Researcher: The target is a DUF6968 family protein from Pseudomonadota: MPSQIFAAERIWFAVAPDGTEHEVVVAIGPPTKAERGEWRSVASVGCLETATHSIAGIDSWQAIELAMRFSARRIGHFAEIGWRFYWERGGELATAQDLACVS

The starting antibody Fv is: VH: EVQLVESGGGLVQPGGSLRLSCAASGFTLSIFVMHWVRQAPGKGLEWVGWIIAFIGSTDYADSVKGRFTISADTSKNTAYLQMNSLRAEDTAVYYCARDDPPSQYWGQGTLVTVSS VL: DIQMTQSPSSLSASVGDRVTITCRASQDVRNYLAWYQQKPGKAPKLLIYSASSLASGVPSRFSGSGSGTDFTLTISSLQPEDFATYYCQQTYSTPLTFGQGTKVEIK

Here is the predicted structure of the unmutated complex.
């Protein structure tokens, strides 16, 4: 079996604070029911993270929702420290709000 | 600056309970993944678990699942590790850490000794 | 769980030597691999994240390479302050398991 399958993704062009260019894949895994009964969805922020994160929710809906909110918060943090995200090279700016509403 | 200070370690008997604290300063704890990592005397590192307080999500190593609970009080900017049903093999220095590449911040650790 | 196997378990080397430590994952962890340095009585220090990215403040003599299941930490010219134990950690999926460590002793 593949070790990880993603249910949704966004592929962005990113520019680091030092001007280097990156492809960033923000991905959400399909929700699965864990042994203790909670649902989990994997959040991945591509090359901008040290780890993937298995996000727990009370059901499959919440697991996905919380994984998206976590990913948006992470993108927001990178934007605050100087990263810029674009839908494509030379294109529109992409932001945390394009992933989920964060508050 | 960013600081993490663990506290609450000590001597406890098998079957007992202990609560560790990880007080954070210089940043808002709730938006980061906060980890607990332990190291038995003379042994290697073992990941214990993590919390993302913003969304209330946790995960645990199998060795502690069901006995340990990680929580946070965002108003106090503090994460907690509640350890129940302690065993001799839980004896270790316990560290909390904030992962934020390209940086990572660790506390200096707090010793938990589980002995009769 | 993903097991991480480091080799060697210990080594002795002279100042100026090139030192190589390897880490093998029991399954594909892509590039989700970190390296740590730990000195006695101190917290671990992140050296490398995402297999090859150097952490803030880490000297350039440290480098990481590899992907999938086989990873390498290289110290290009060993310094006296590099006497420590080194750990790899897979960060692909929980539990975020560490290797058993490699103790580097300076002759």
């Amino acid at each position: 079996m593949p070790s990880q399958i993603f249910a949704a993704e966004r592929i962005w062009f990113a520019v680091a604070p030092d001007g280097t260019e990156h492809e960033v894949v923000v991905a959400i895994g399909p929700p699965t029911k864990a042994e203790r009964g909670e649902w989990r969805s994997v959040a991945s922020v591509g090359c901008l993270e040290t780890a993937t994160h298995s996000i727990a929710g009370i059901d499959s809906w919440q697991a996905i929702e919380l994984a998206m909110r976590f990913s948006a918060r992470r993108i927001g943090h990178f934007a605050e420290i100087g990263w810029r995200f674009y839908w494509e090279r030379g294109g529109e700016l992409a932001t945390a709000q394009d992933l989920a509403c964060v508050s | 600056e960013v600081q993490l200070v663990e506290s609450g370690g000590g001597l406890v008997q098998p079957g007992g309970s202990l609560r560790l604290s990880c007080a954070a300063s210089g940043f808002t704890l709730s938006i980061f993944v906060m980890h607990w990592v332990r190291q038995a005397p003379g042994k290697g590192l073992e990941w214990v678990g993590w919390i993302i307080a913003f969304i209330g999500s946790t995960d645990y190593a199998d060795s502690v699942k069901g006995r340990f609970t990680i929580s946070a009080d965002t108003s106090k900017n503090t994460a907690y590790l509640q350890m129940n049903s302690l065993r001799a093999e839980d004896t270790a220095v316990y560290y909390c850490a904030r992962d934020d590449p390209p940086s990572q911040y660790w506390g200096q650790g707090t010793l938990v000794t589980v002995s009769s | 769980d993903i097991q991480m196997t480091q080799s060697p378990s210990s080594l002795s080397a002279s100042v100026g030597d090139r030192v190589t430590i390897t880490c093998r994952a029991s399954q594909d962890v892509r590039n989700y691999l970190a390296w740590y340095q730990q000195k006695p009585g101190k917290a671990p220090k992140l050296l490398i994240y995402s297999a090859s990215s150097l952490a803030s403040g880490v000297p350039s003599r440290f480098s990481g390479s590899g992907s999938g299941t086989d990873f390498t930490l290289t110290i290009s010219s060993l310094q006296p302050e590099d006497f420590a134990t080194y750990y790899c950690q897979q960060t692909y999926s929980t539990p975020l398991t560490f290797g058993q460590g490699t103790k580097v002793e300076i002759k």

Where does it sit?

Modeller: The heavy chain meets a target helix bearing Phe70, Arg73 and His77, plus strands carrying Arg40 and His53. CDR-H3 and the light chain meet the loop from Glu49 to Thr52. H: and L: mark the antibody chains, target residues have no prefix, and numbering is sequential along each chain. Every structure and binding outcome here is computed, not measured.

Researcher: What would you expect H:I55P to do to binding?

Modeller: Probably weaken it greatly. H:Ile55 in CDR-H2 rests against the target's Ile55 and Leu66. The mutant has no reliable pose, perhaps because proline distorts the loop and cannot cover that hydrophobic patch. The starting design remains the incumbent, our best so far.

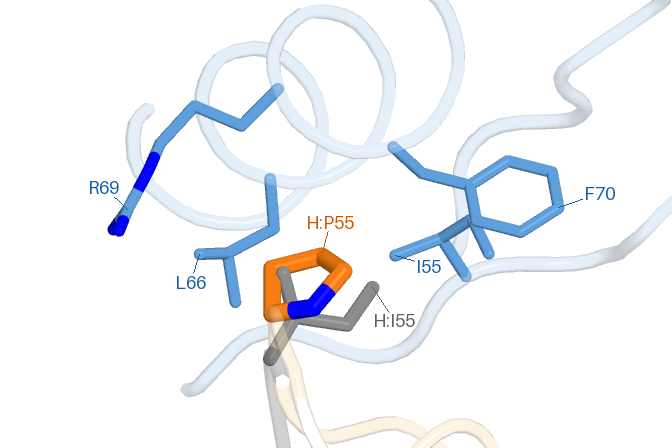
H:I55P overlaid on the earlier pose near target Ile55, Leu66, Arg69 and Phe70, with the old side chain gray, the new orange and target residues blue. The close-ups each come from a single predicted structure, whose polar contacts are dashed; a bond that most other predictions lack is treated as absent in the text.

Researcher: What do H:V33P and H:D100E do together?

Modeller: They strengthen predicted binding, and both are kept. H:Pro33 in CDR-H1 retains valine's contacts with His53 and Phe70. In CDR-H3, the longer H:Glu100 preserves the hydrogen bond to His77 and also reaches Phe78. That reach may help, but neither substitution is isolated.

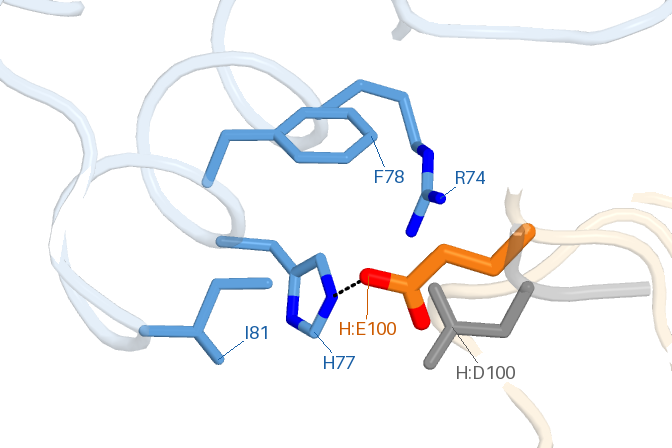
H:D100E beside Arg74, His77, Phe78 and Ile81.

Researcher: Is L:P95A worth synthesizing for tighter binding?

Modeller: Likely so: predicted binding improves, and it joins the incumbent. Neither residue at this CDR-L3 position touches the target consistently, and L:Tyr92 loses contacts with Gln4, so the contacts do not explain the gain.

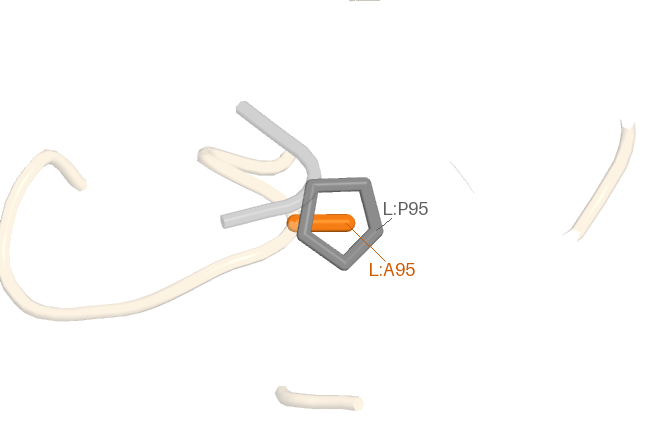
L:P95A, with no target residue close enough to draw.

Researcher: Comment on whether H:S57M favours binding.

Modeller: It strongly disfavours predicted binding and is dropped. H:Ser57 in CDR-H2 hydrogen-bonds to the backbone of Ala56. Methionine trades that for hydrophobic contact with target Ile55 and Phe70, while H:Phe32 loses Arg74 and His77. A small polar residue seems to fit better.

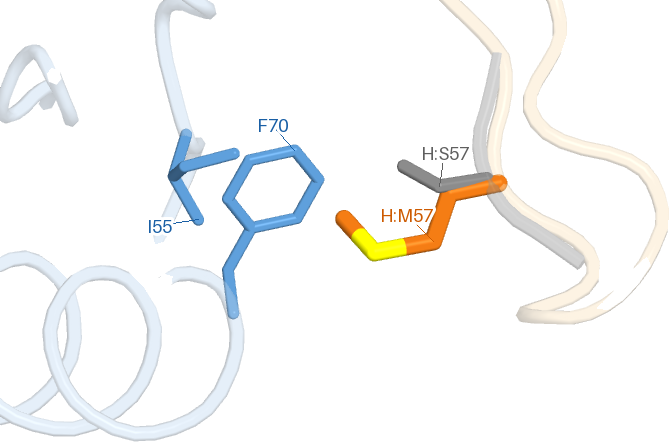
H:S57M near target Ile55 and Phe70, with the old binder overlaid on the new pose.

Researcher: Do H:P102A and L:S53N do anything at all?

Modeller: Yes, they strengthen modelled binding and are carried forward. The CDR-H3 position stays clear of the target, while L:Asn53 in CDR-L2 now grazes Cys47. H:Glu100 gains a salt bridge to Arg74, and H:Asp99 a hydrogen bond to His53, though it also nears the like-charged Glu49. The benefit may be indirect, through resettling of CDR-H3.

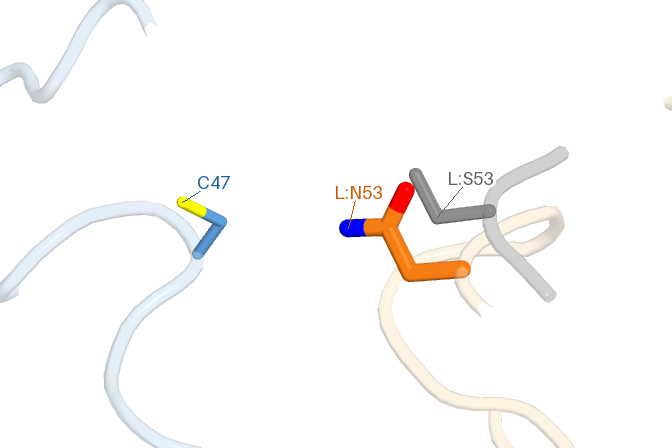
L:S53N beside Cys47.

Researcher: Would one anticipate H:P101N binding less well than the incumbent?

Modeller: Yes, far weaker binding is anticipated, so proline stays. H:Pro101 in CDR-H3 nestles against Leu48, Glu49 and Thr50, whereas the mutant cannot be placed with confidence. The rigid ring plausibly both shapes its own loop and fits the target's.

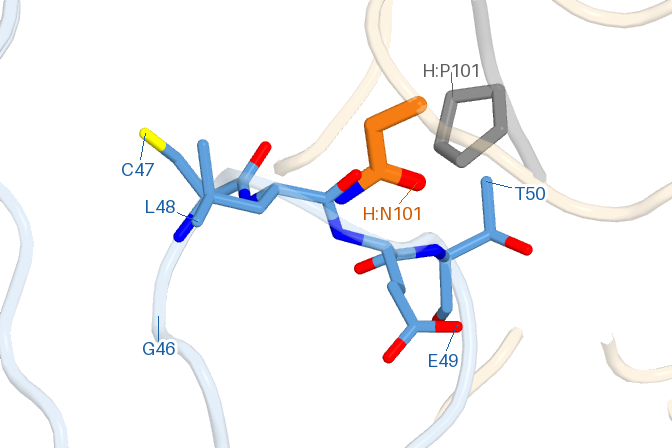
H:P101N beside the target stretch from Gly46 to Thr50.

Researcher: What would you expect from H:A102P with L:Y92L?

Modeller: Probably no change in binding, so the incumbent stands. The restored proline still makes no lasting contact. In CDR-L3, leucine exchanges tyrosine's contacts with Ser3 and Gln4 for Ile5 and keeps the backbone hydrogen bond to Thr52. Leucine may be tolerated, or the two effects may cancel.

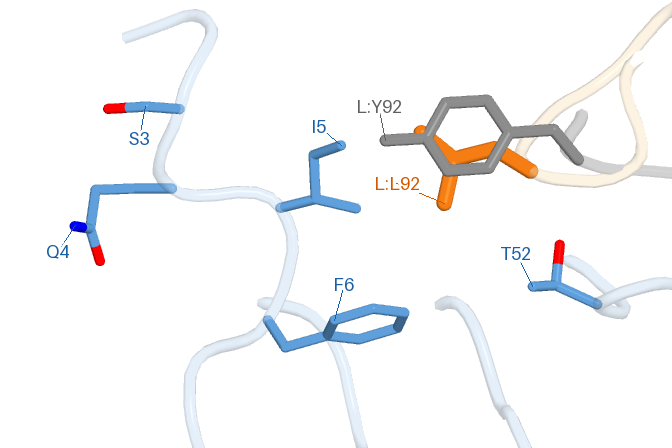
L:Y92L near Ser3, Gln4, Ile5, Phe6 and Thr52.

Researcher: What do H:D59E and L:Y92K do to binding?

Modeller: They are predicted to weaken it, and neither is kept. H:Glu59 in CDR-H2 preserves aspartate's salt bridge to Arg40 but approaches Glu38, which could repel it. L:Lys92 loses Ser3 and Gln4, keeping only the backbone bond to Thr52. Either could be responsible.

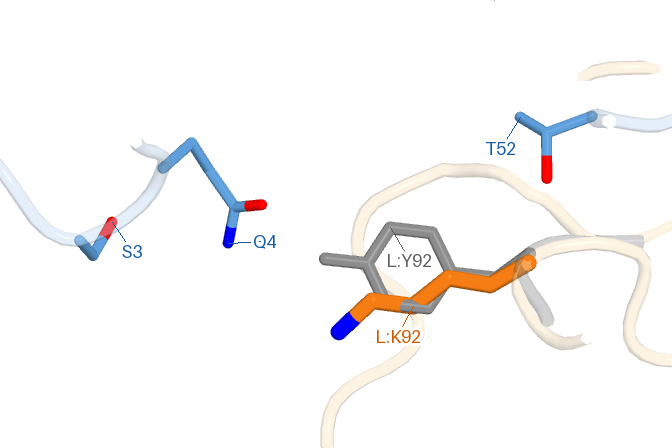
L:Y92K near Ser3, Gln4 and Thr52.

Researcher: Is H:D59Q worth making?

Modeller: No, it is expected to bind far worse. Neutral glutamine forfeits the salt bridge and only brushes Arg40 and Ser54. This suggests that the negative charge matters, and H:Asp59 stays.

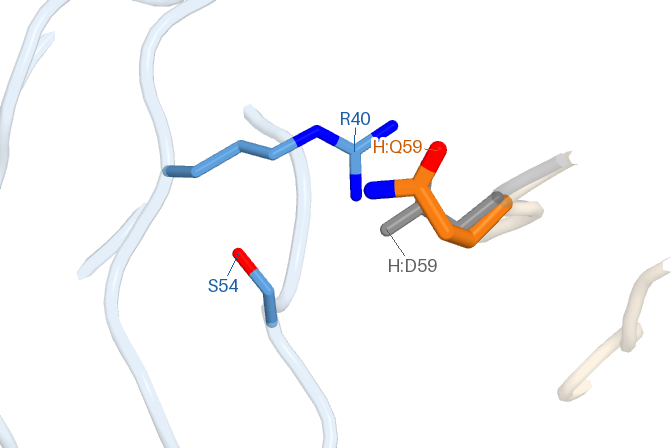
H:D59Q beside Arg40 and Ser54.

Researcher: Does L:V29Y favour or disfavour binding?

Modeller: It favours predicted binding and gives a new incumbent. Valine in CDR-L1 has no regular contact, and tyrosine only skims Met1. However, L:Arg30, L:Tyr32 and L:Tyr92 gain contacts with Ile5, Phe6 and Met1 respectively, while hydrogen bonds to Gln4 and Ser44 disappear. Better packing around the target's N-terminus may explain the gain.

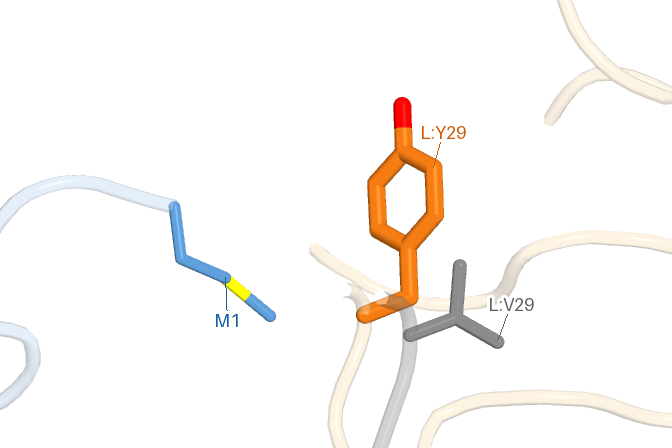
L:V29Y beside Met1.

Researcher: Do L:Y32L and L:N53F affect binding at all?

Modeller: Yes, they weaken it in the prediction, and both are dropped. In CDR-L1, leucine keeps tyrosine's contact with Thr52 but loses Met1 and Phe6. L:Phe53 meets His22 in place of Cys47. The lost aromatic surface at L:Tyr32 could matter, but the pair cannot be separated.

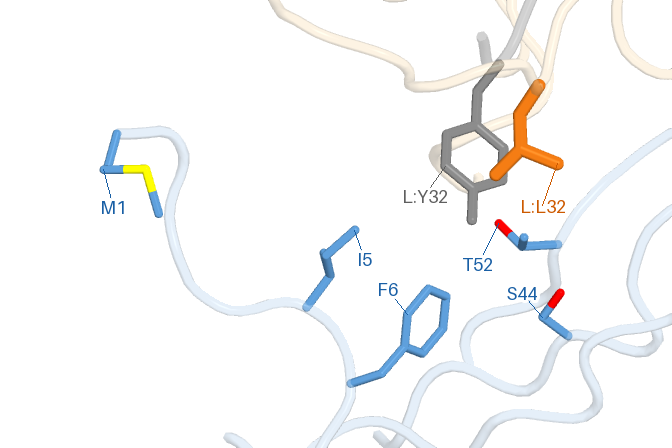
L:Y32L near Met1, Ile5, Phe6, Ser44 and Thr52.

Researcher: Would one anticipate weaker binding from L:Y49G?

Modeller: No, comparable binding is anticipated, and the incumbent is unchanged. The framework residue L:Tyr49 lies against Cys47, and glycine gives up that contact, which apparently contributes little.

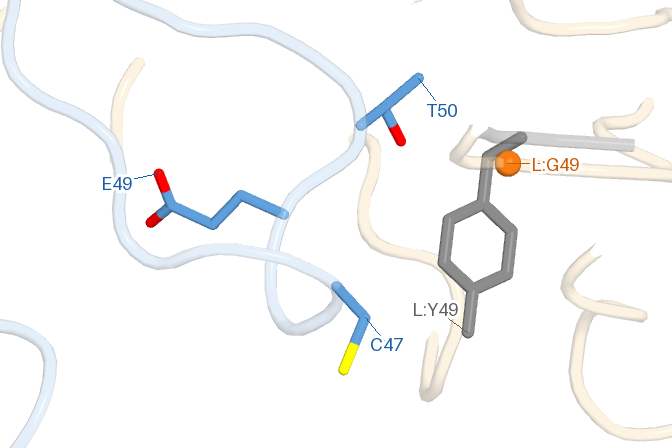
L:Y49G near Cys47, Glu49 and Thr50.

Researcher: What would you expect H:F32R with H:I52V to do?

Modeller: Probably weaken binding greatly, so neither is adopted. H:Phe32 in CDR-H1 leans on Arg74 and His77, whereas arginine puts a positive charge beside Arg74. In CDR-H2, the smaller valine keeps Phe70 but loses His53. Repulsion and poorer packing may both contribute.

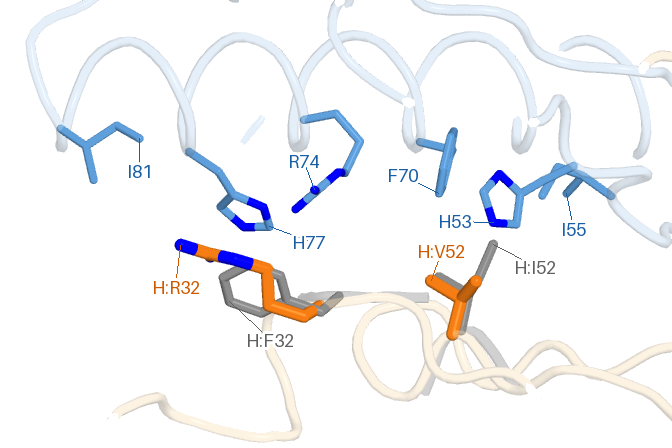
H:F32R and H:I52V near target His53, Ile55, Phe70, Arg74, His77 and Ile81.

Researcher: What does H:I52F do to binding?

Modeller: It weakens predicted binding sharply and is discarded. Isoleucine fits against His53 and Phe70, but phenylalanine yields no dependable pose. The space is probably too tight for a ring.

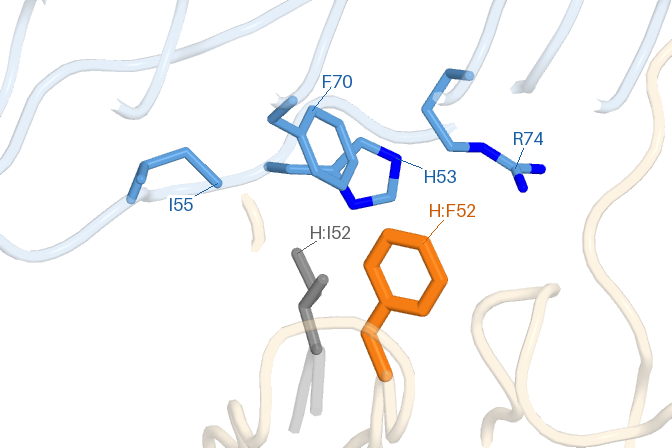
H:I52F near target His53, Ile55, Phe70 and Arg74.

Researcher: Is H:F32L worth synthesizing?

Modeller: No, it is predicted to bind worse, so phenylalanine stays. Leucine loses His77 and hardly reaches Arg74. Since it adds no charge, the broad, flat ring itself seems useful against this helix.

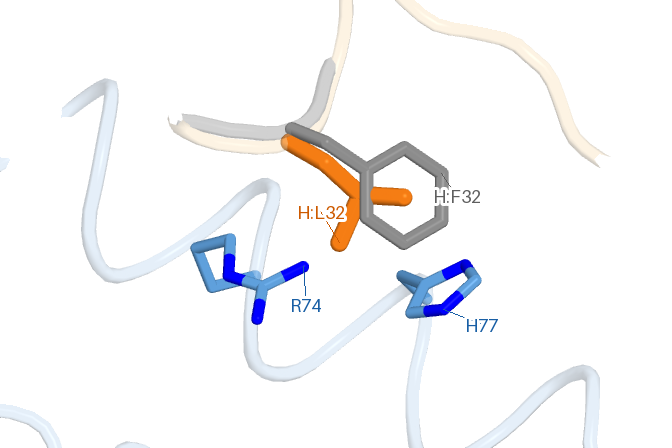
H:F32L beside Arg74 and His77.

Researcher: Comment on whether H:F32Y with L:Y32W favours binding.

Modeller: Predicted binding is about the same, and the incumbent holds. H:Tyr32 keeps His77 but not Arg74, and L:Trp32 keeps Thr52 but not Met1 or Phe6. Both positions seem to tolerate another aromatic. L:Leu32 sheds those same contacts, so their loss alone is unlikely to explain that earlier mutant.

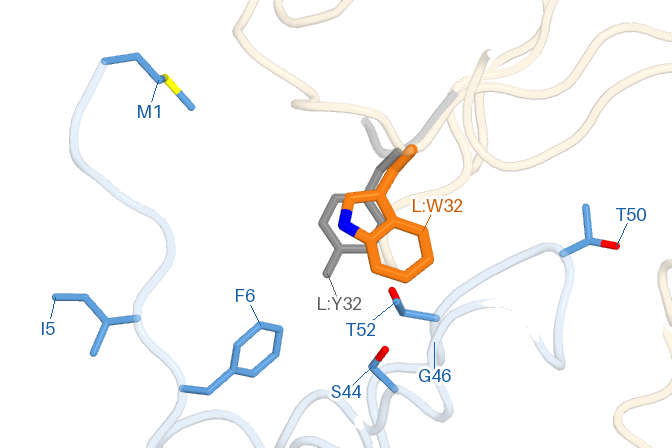
L:Y32W near Met1, Ile5, Phe6, Ser44, Thr50 and Thr52.

Researcher: Does H:D99W do anything to binding?

Modeller: Not really; it is predicted to be neutral and is not kept. H:Asp99 in CDR-H3 hydrogen-bonds to Thr50 but sits near Glu49. Tryptophan removes that like-charge pairing and bonds to Thr50 through its backbone, so gains and losses may balance.

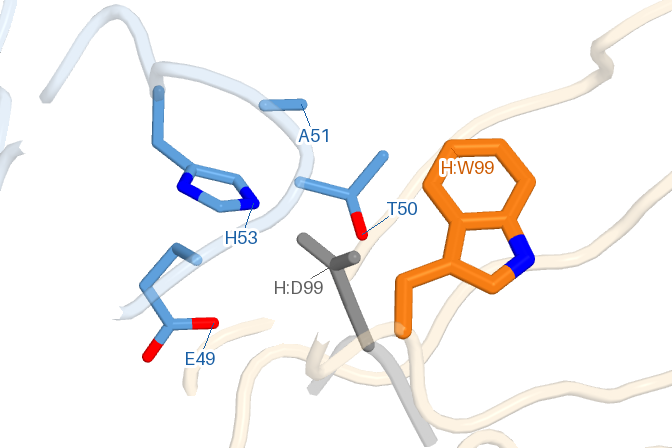
H:D99W near Glu49, Thr50, Ala51 and His53.

Researcher: Which design is best overall?

Modeller: The one carrying H:V33P, H:D100E, H:P102A, L:V29Y, L:S53N and L:P95A. It is predicted to bind far better than the start, with a confidently modelled interface.

Its sequence is: VH: EVQLVESGGGLVQPGGSLRLSCAASGFTLSIFPMHWVRQAPGKGLEWVGWIIAFIGSTDYADSVKGRFTISADTSKNTAYLQMNSLRAEDTAVYYCARDEPASQYWGQGTLVTVSS VL: DIQMTQSPSSLSASVGDRVTITCRASQDYRNYLAWYQQKPGKAPKLLIYSASNLASGVPSRFSGSGSGTDFTLTISSLQPEDFATYYCQQTYSTALTFGQGTKVEIK

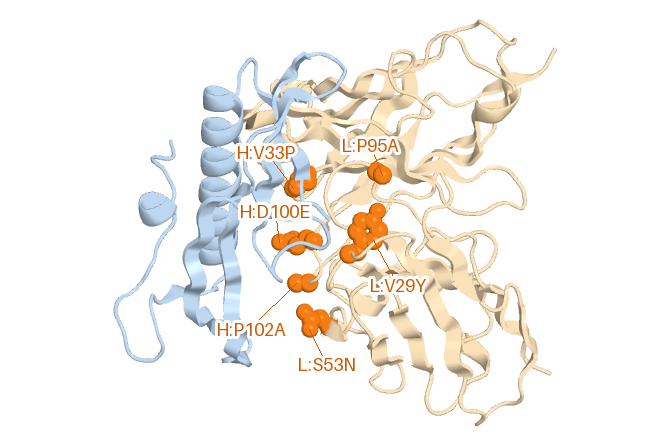
The final complex, with the target pale blue, the binder pale orange and side chains that differ from the start as orange spheres.

Researcher: What does this target want from a binder?

Modeller: The predictions favour aliphatic side chains at H:Ile52, against His53 and Phe70, and at H:Ile55, against Leu66 and the target's Ile55. They favour an aromatic at H:Phe32 facing His77, a small hydrogen-bonding H:Ser57 beside Ala56, the charge of H:Asp59 at Arg40, and the rigid H:Pro101 against Leu48 to Thr50.

Less certainly, since they arrive with partner substitutions, they favour H:Glu100 reaching Arg74 and His77, and H:Pro33 against Phe70. On the light chain, they favour L:Tyr29, with neighbouring aromatics covering the target's N-terminus. L:Tyr49 and H:Asp99 look replaceable.

They argue against proline in place of H:Ile55, extra bulk at H:Ile52 or H:Ser57, neutralizing H:Asp59, exchanging H:Pro101 for asparagine and, probably, placing a positive charge beside Arg74.